Nanobody variants against the lichenan-specific phosphotransferase enzyme IIA component

Target, the lichenan-specific phosphotransferase enzyme IIA component from Bacillota: MDIEEVSFQIILHGGNARNLAMEAIRHAKVREFEAANQKIQEANEEMSKAHRFQTDLIQGEARGEKIEIRLLLIHAQDHLMNAMTVVDLAEEVIELHNKIK

Starting nanobody (VHH), numbered sequentially along the chain: QVQLVETGGGLVQPGGSLKLSCAASGSISGINAMGWYRQAPGKQRELVATMINGKYIISEDSVKGRFTISRDNAKNTVYLQMNSLKPEDTAVYYCNAVNLRLLEDNYWGQGTQVTVSS

Predicted structure:
Amino acid sequence: MDIEEVSFQIILHGGNARNLAMEAIRHAKVREFEAANQKIQEANEEMSKAHRFQTDLIQGEARGEKIEIRLLLIHAQDHLMNAMTVVDLAEEVIELHNKIK
Amino acid sequence: QVQLVETGGGLVQPGGSLKLSCAASGSISGINAMGWYRQAPGKQRELVATMINGKYIISEDSVKGRFTISRDNAKNTVYLQMNSLKPEDTAVYYCNAVNLRLLEDNYWGQGTQVTVSS
């Protein structure tokens, strides 16, 4: 398993998810809640893709594949955790906009 | 120190259904991914489906639409509903629990046999 490729894929899909979450917030600001929810659904699909690469790493290690901890992988993990937080907060922001009249 | 207990395996005819359960106990506070892998004789263990943070689902294409993963957070239990079972689904099914945030704490159950045969 190529750590650089896995790290790149985590960053890519995490970044996509973060961007989609921000789009969802923009929709909610103009009360387009169906579009906002659709963007969140797309963000969740991208998060699942990123998490598959994480899962492949840990299960490869369980099979005896050594994980070399490199700065790029650390960066990818940070990116993914930040994206996850943005998606979660975007859902909360959408809910708040829905409640404001 | 996480213990995983699987139940629900068995022998079933093609087209049948089974529901697997995996209950987690012990020091589970860091565990954020739980799910199912399977290993057929002579093959590598492969992902079936896993749920991350109670929200994100990954699953193999060959089981999409037939297998559904779900979770009861109060019981720390993950379920795999398996419908439209085929002979190629025959395998030992293992529960897995992982801390994906830290890429560590990878736990496995003992496995439960699923056999799909006439």

All structures and binding outcomes here are predictions from a model, and none has been measured.

1. The first swap is p.Leu103Phe, in CDR3, where the nanobody's leucine rests against target Gln77. Placed in the baseline (the best design so far, here the starting nanobody), it shifts predicted binding unfavorably. The variant has no reliable modelled pose, so its contacts are unknown. A rigid ring may be harder to fit here than leucine, and the swap is dropped.

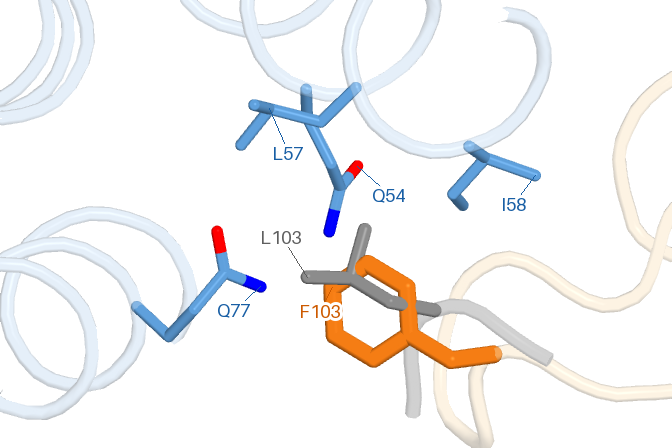
Close-up of p.Leu103Phe near target Gln54, Leu57, Ile58 and Gln77, with the old side chain gray, the new one orange and target residues blue. Only one of the repeated predictions is pictured each time, with dashes for its possible hydrogen bonds; the text follows the consensus of the predictions, so the two can differ.

2. In CDR2, p.Ile58Phe replaces an isoleucine that packs against target Arg52. Taken on its own, the swap appears to disfavor predicted binding strongly. The model cannot place the variant with confidence. One plausible reading is that the space beside the target helix takes an aliphatic side chain but not a bulky ring. Nanobody Ile58 stays.

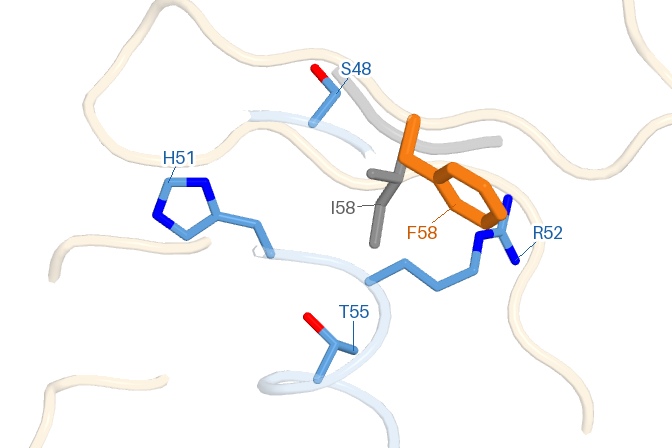
The p.Ile58Phe variant overlaid on the baseline pose, with target Ser48, His51, Arg52 and Thr55.

3. This step combines p.Ile52Tyr, p.Lys55Leu and p.Ile57Ser in CDR2. In the baseline, Ile52 lies against target His51, Lys55 forms salt bridges with target Asp88 and Glu91, and the Ile57 backbone hydrogen-bonds to target Ser48. Together, the changes severely impair predicted binding, and no dependable pose emerges. Leucine cannot pair with acidic side chains, which may be costly, but the effects cannot be separated and all three swaps are discarded.

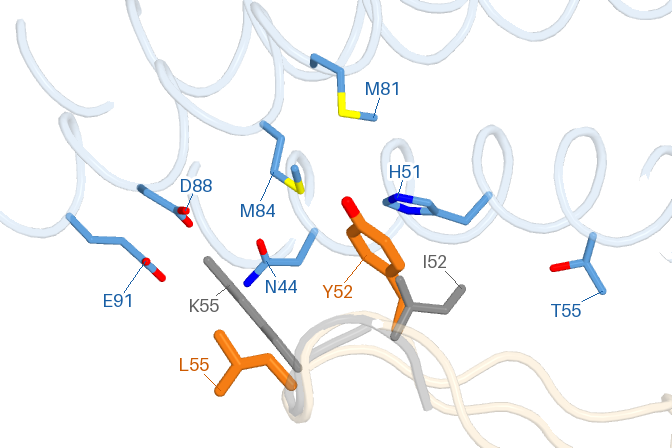
Swaps p.Ile52Tyr and p.Lys55Leu on the baseline pose, with target residues including His51, Asp88 and Glu91.

4. The swap p.Asn96Asp alters a CDR3 asparagine that hydrogen-bonds to target Gln59. The variant is predicted to be a far worse binder than the baseline, and its placement on the target is uncertain. Aspartate has nearly the same shape, but its side chain is charged and cannot donate a hydrogen bond. Either difference could be costly in a sheltered spot, and the asparagine is retained.

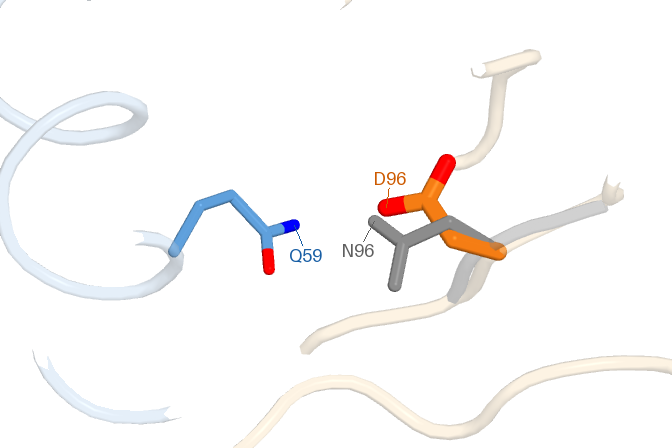
Target Gln59 and p.Asn96Asp, with the variant overlaid on the baseline pose.

5. Next is p.Leu100Phe, at a CDR3 leucine that packs against target Gln54 and hydrogen-bonds to it through the backbone. What this swap does to predicted binding is weaken it greatly. No convincing complex is modelled. The ring may crowd the target helix or distort the nanobody loop, and the baseline is unchanged.

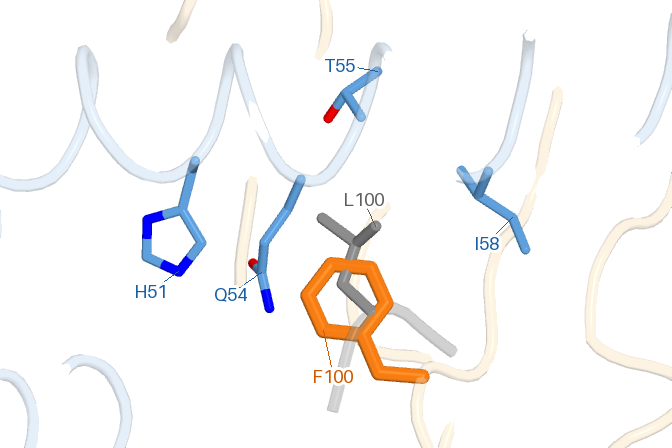
The p.Leu100Phe variant on the baseline pose, beside target His51, Gln54, Thr55 and Ile58.

6. The swap p.Leu100Lys replaces the same leucine, again the partner of target Gln54. The predicted outcome is a gain of affinity, and the variant becomes the baseline. The lysine itself makes no consistent contact with the target. Elsewhere, nanobody Asn53 gains a hydrogen bond to target Asp88, and nanobody Leu102 settles against target Leu73 and Gln77 while nanobody Leu103 leaves Gln77. The benefit may therefore come from a repositioning of the loops.

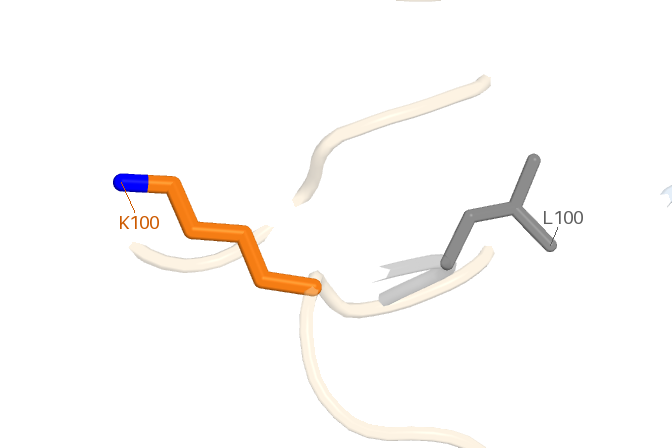
Close-up of p.Leu100Lys with the earlier binder overlaid on the variant's pose and no target residue near enough to draw.

7. Late in CDR3, p.Asn106Ile replaces an asparagine that, in the current baseline, hydrogen-bonds to target Glu61. The swap shifts predicted binding favorably and is carried forward. Isoleucine packs against target Ile58 and Glu61. Nanobody Arg45 now meets target Ala62, and nanobody Leu103 takes over from Leu102 against target Leu73. Covering the nonpolar side chain of target Ile58 is probably worth more than the lost hydrogen bond, for which water can compete.

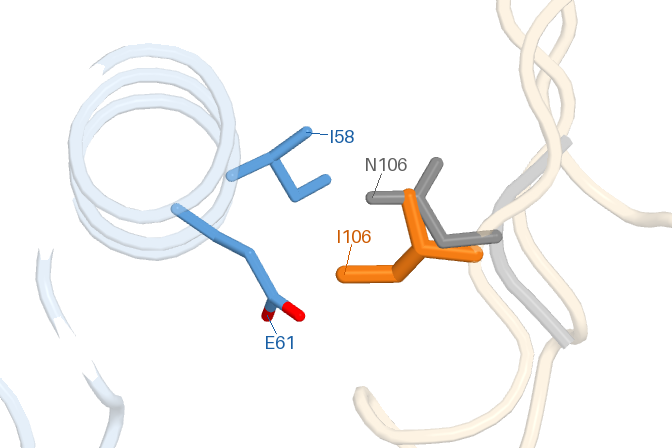
Close-up of p.Asn106Ile with target Ile58 and Glu61.

8. In CDR1, p.Asn32Leu changes an asparagine that only grazes target Met84. By itself, the swap appears to disfavor binding in the model, and it is not kept. The leucine does pack against target Met81 and Met84, but nanobody Tyr56 loses target Met84 and nanobody Leu103 loses target Leu73. The new hydrophobic contact seems to come at the expense of existing ones.

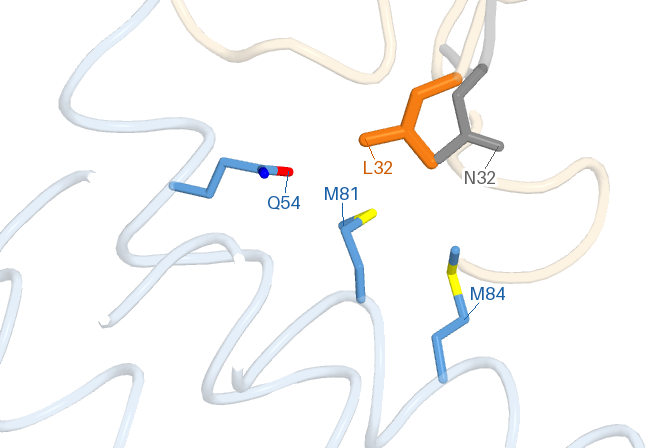
The site of p.Asn32Leu, with target Gln54, Met81 and Met84.

9. The swap p.Val98Asn puts a polar side chain in place of a CDR3 valine that sits against target Ile58. Introduced into the baseline, it does not appreciably alter predicted binding. The asparagine makes only glancing contact with that isoleucine. This suggests that the valine's packing is a minor contribution, perhaps because nanobody Ile106 also covers the spot. The baseline keeps its valine.

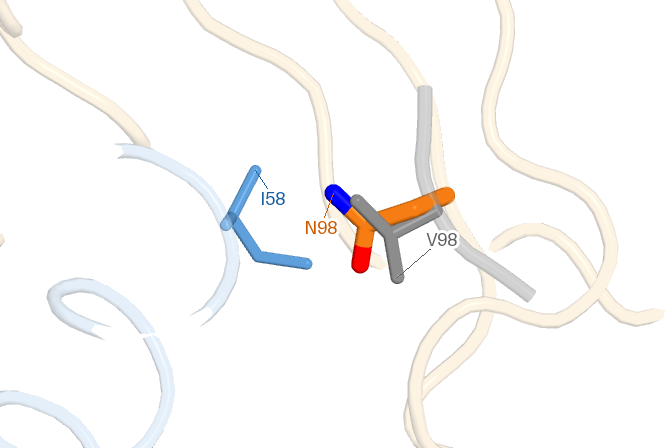
Close-up of p.Val98Asn next to target Ile58.

10. In CDR2, p.Tyr56Arg replaces a tyrosine that hydrogen-bonds to target Asn44 and packs against target Asn44, Met47, His51 and Met84. The variant is expected to be a much worse binder than the baseline and is set aside. Arginine keeps the hydrogen bond but packs only against Met47. New framework contacts, from nanobody Gln44 to target Arg63 and from nanobody Trp108 to target Ile58 and Glu61, do not make up the difference. The site likely needs the broad face of the aromatic ring.

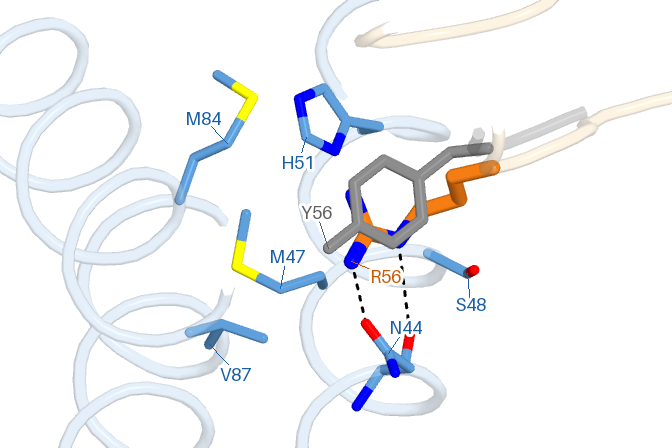
The site of p.Tyr56Arg, with target Asn44, Met47, Ser48, His51, Met84 and Val87.

11. The swap p.Ile52Leu exchanges the CDR2 isoleucine on target His51 for its isomer. Its predicted effect is to leave binding about as it is, so it is not adopted. Leucine keeps His51 and also reaches target Leu80 and Met84, while nanobody Thr50 meets target Thr55. However, nanobody Tyr56 stops packing against target His51 and Met84, gaining a backbone hydrogen bond to His51 instead. The gains and losses appear to cancel.

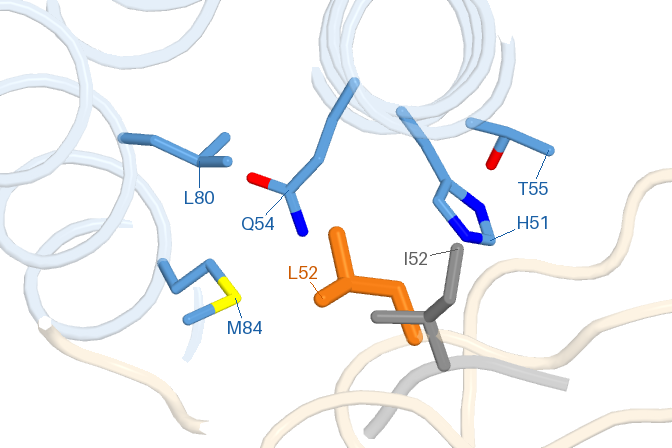
Close-up of p.Ile52Leu among target His51, Gln54, Thr55, Leu80 and Met84.

12. This step makes p.Ile58Val and p.Ser59Gln in CDR2 and p.Leu103Met in CDR3. In the baseline, nanobody Ile58 lies against target His51, Arg52 and Thr55, Ser59 brushes target Arg52, and Leu103 contacts target Leu57, Ile67 and Leu73. The predicted outcome is essentially no change in affinity. Valine and glutamine keep their predecessors' contacts, methionine keeps Leu57 and Ile67 but not Leu73, and nanobody Arg45 leaves target Ala62. The set seems tolerated because most packing survives, and none of it is carried forward.

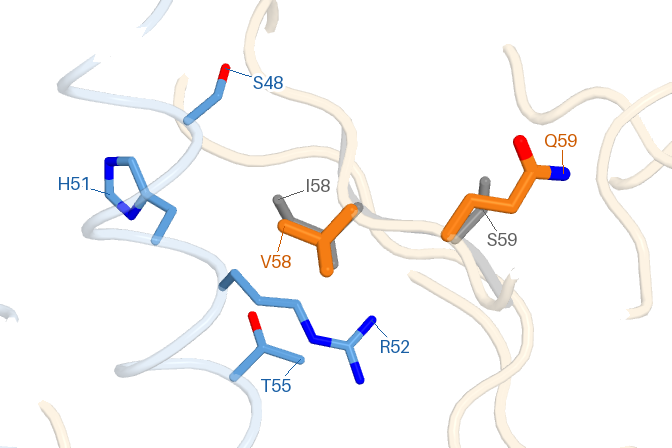
Swaps p.Ile58Val and p.Ser59Gln, with target Ser48, His51, Arg52 and Thr55.

13. The swap p.Leu103Phe returns, now in a baseline carrying Lys100 and Ile106, where the leucine touches target Leu57, Ile67 and Leu73. It leaves predicted binding roughly where it was and is not kept. The ring lies against target Ile69, Leu73, Ile74 and Gln77, trading one largely hydrophobic patch for another. The contrast with step 1 suggests that tolerance for a ring here depends on how the rest of CDR3 sits.

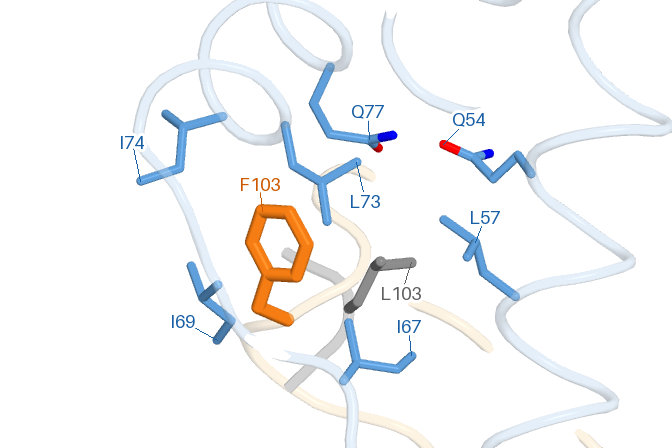
Close-up of p.Leu103Phe with target residues including Leu57, Ile67, Ile69, Leu73, Ile74 and Gln77.

14. With p.Ile52Ala, the CDR2 isoleucine against target His51 is cut back to a methyl group. Taken alone, the swap appears to be binding-neutral in the model. Alanine still touches His51. Together with step 11, this suggests that the size of an aliphatic side chain matters little here, and the baseline retains Ile52.

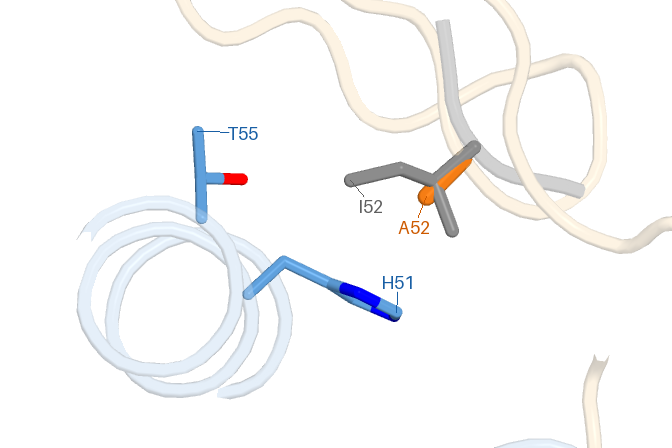
The site of p.Ile52Ala, with target His51 and Thr55.

15. The swap p.Tyr56Gly removes the CDR2 side chain that hydrogen-bonds to target Asn44 and spans target Met47, His51 and Met84. Made in the baseline, the change sharply impairs predicted binding, and the model finds no pose it can support. Glycine offers none of the ring's packing surface and may also loosen the loop. The tyrosine stays.

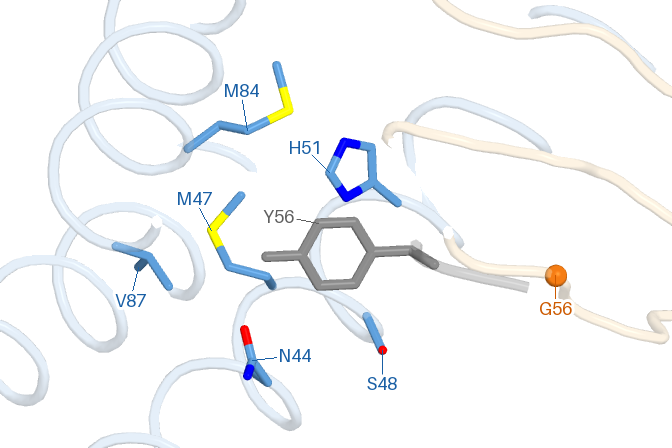
The p.Tyr56Gly variant on the baseline pose, with target residues including Asn44, Met47, His51 and Met84.

16. This step combines p.Ile58Leu, p.Lys100Leu and p.Leu102Ile. Beforehand, nanobody Ile58 contacts target His51, Arg52 and Thr55, Lys100 has come to rest on target Met81, and Leu102 has no stable partner. The variant is predicted to be a better binder than the baseline and replaces it. Leu58 adds target Ser48 to its position's contacts, while Ile102 only skims target Gln77. The restored Leu100 packs against target Gln54 and Ile58, and its backbone hydrogen-bonds to target Gln54 and Gln77. The backbone of nanobody Arg101 also bonds to Gln77, although nanobody Asn53 loses target Asp88 and nanobody Tyr56 loses target Met84. A better-seated CDR3 may explain the gain, but no single swap can be credited. Given step 6, the preference at position 100 seems to depend on the surrounding sequence.

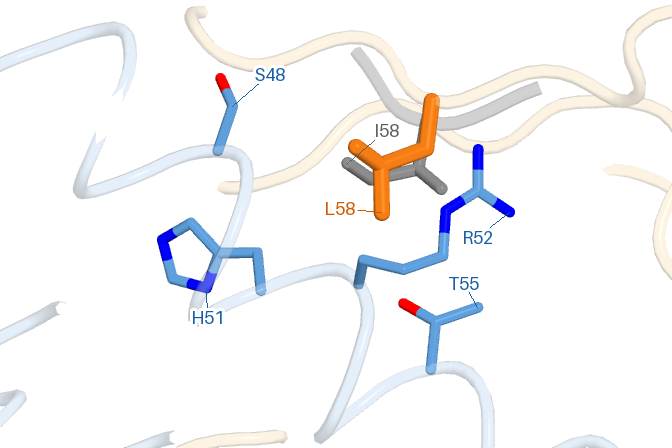
Close-up of p.Ile58Leu with target Ser48, His51, Arg52 and Thr55.

17. The swaps p.Leu100Phe, p.Ile102Phe and p.Leu103Pro all fall in CDR3. In the baseline, Leu100 engages target Gln54, Ile58 and Gln77, Ile102 lightly touches target Gln77, and Leu103 packs against target Leu73 and Gln77. Their joint effect is to weaken predicted binding greatly, with no trustworthy pose. The rings add bulk and proline restricts the backbone, so the loop may lose its fit. The cause cannot be pinned on one swap, and none is kept.

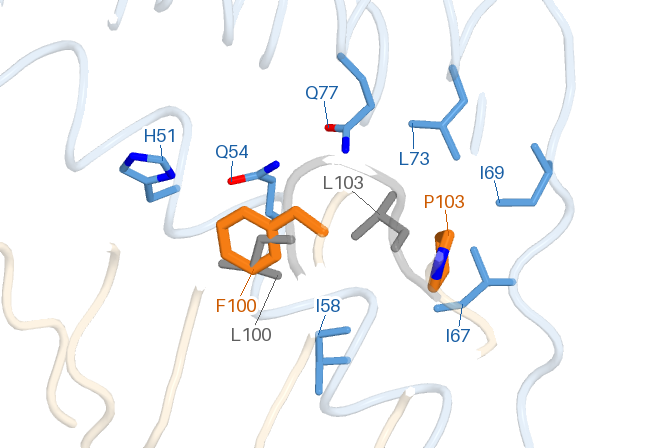
Swaps p.Leu103Pro and p.Leu100Phe on the baseline pose, with target residues including Gln54, Ile58, Leu73 and Gln77.

18. This step makes p.Ile52Gln, p.Leu100Phe and p.Arg101Phe. Nanobody Ile52 touches target His51, Leu100 and Arg101 both make backbone hydrogen bonds to target Gln77, and Leu100 also engages target Gln54 and Ile58 while Arg101 rests on target Met81. The predicted outcome is a large loss of affinity, and the baseline stands. Gln52 hydrogen-bonds to target His51 and Gln54, Phe100 packs against target Gln54, Met81 and Met84, and Phe101 stays on Met81. Despite these and some gains elsewhere, the backbone bonds from positions 100 and 101 disappear, as do those from nanobody Arg45 to target Arg63 and nanobody Ser59 to target Arg52. Losing that anchoring may outweigh the new contacts, though the swaps are not tested apart here.

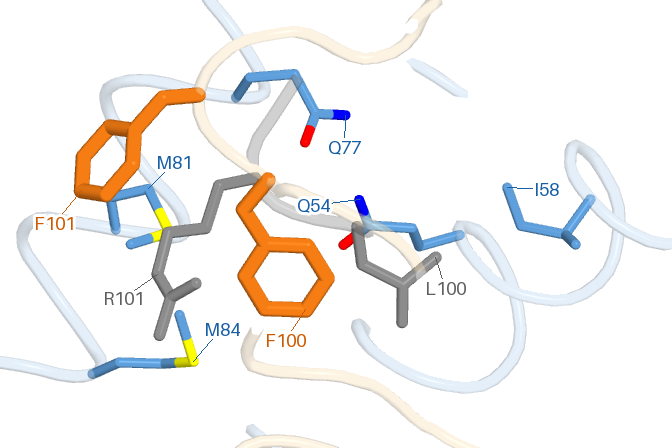
Swaps p.Leu100Phe and p.Arg101Phe, with target Gln54, Ile58, Gln77, Met81 and Met84.

19. The swap p.Tyr56Ser shortens the CDR2 residue that hydrogen-bonds to target Asn44 and packs against target Asn44, Met47 and His51. Placed in the baseline, it shifts predicted binding very unfavorably, and no well-defined complex results. Serine keeps a hydroxyl but lacks the tyrosine's reach and flat surface. As with arginine and glycine, the missing ring is the likely cause, and the swap is dropped.

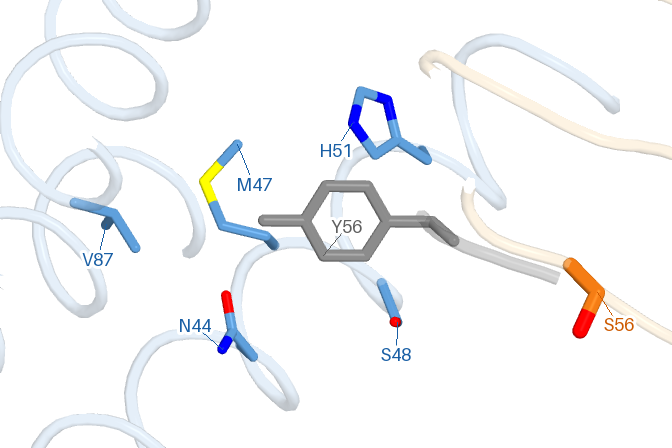
The p.Tyr56Ser variant on the baseline pose, with target Asn44, Met47, Ser48, His51 and Val87.

The best design overall is the baseline from step 16. It differs from the start by p.Ile58Leu, p.Leu102Ile and p.Asn106Ile, with position 100 back at leucine. Its interface is modelled with confidence, and it is predicted to bind far better than the starting nanobody.

Final sequence: QVQLVETGGGLVQPGGSLKLSCAASGSISGINAMGWYRQAPGKQRELVATMINGKYILSEDSVKGRFTISRDNAKNTVYLQMNSLKPEDTAVYYCNAVNLRILEDIYWGQGTQVTVSS

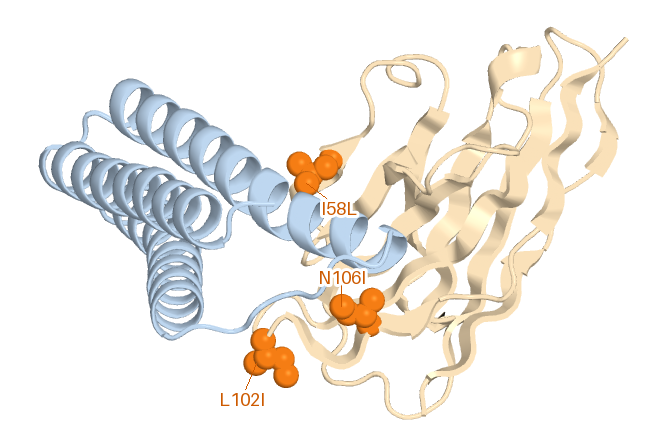
The whole final complex, with the target pale blue, the nanobody pale orange and side chains that differ from the start as orange spheres.

Against this largely helical surface, the predictions favor a CDR2 with tyrosine at position 56, lying over target Asn44, Met47 and His51, and a medium aliphatic side chain at 58, along target Ser48, His51, Arg52 and Thr55. Nanobody Lys55 pairs with target Asp88 and Glu91 and seems worth keeping, though it is never varied alone. Position 52 accepts isoleucine, leucine or alanine.

In CDR3, the predictions favor isoleucine at 106, against target Ile58 and Glu61, and a hydrophobic side chain at 103, near target Leu73 and Gln77. Leucine or lysine can suit position 100, depending on context, and in the final design the backbone at 100 and 101 ties the loop to target Gln54 and Gln77. Framework residues Tyr37, Gln44, Arg45, Leu47 and Trp108 complete the interface around target Thr55, Gln59, Ala62 and Arg63.

The changes to avoid, as modelled, are replacing the ring at nanobody position 56, phenylalanine at 58 or 100, aspartate at 96 and leucine at 32. Added hydrophobic contact appears to help only when it leaves the existing packing and backbone hydrogen bonds largely in place.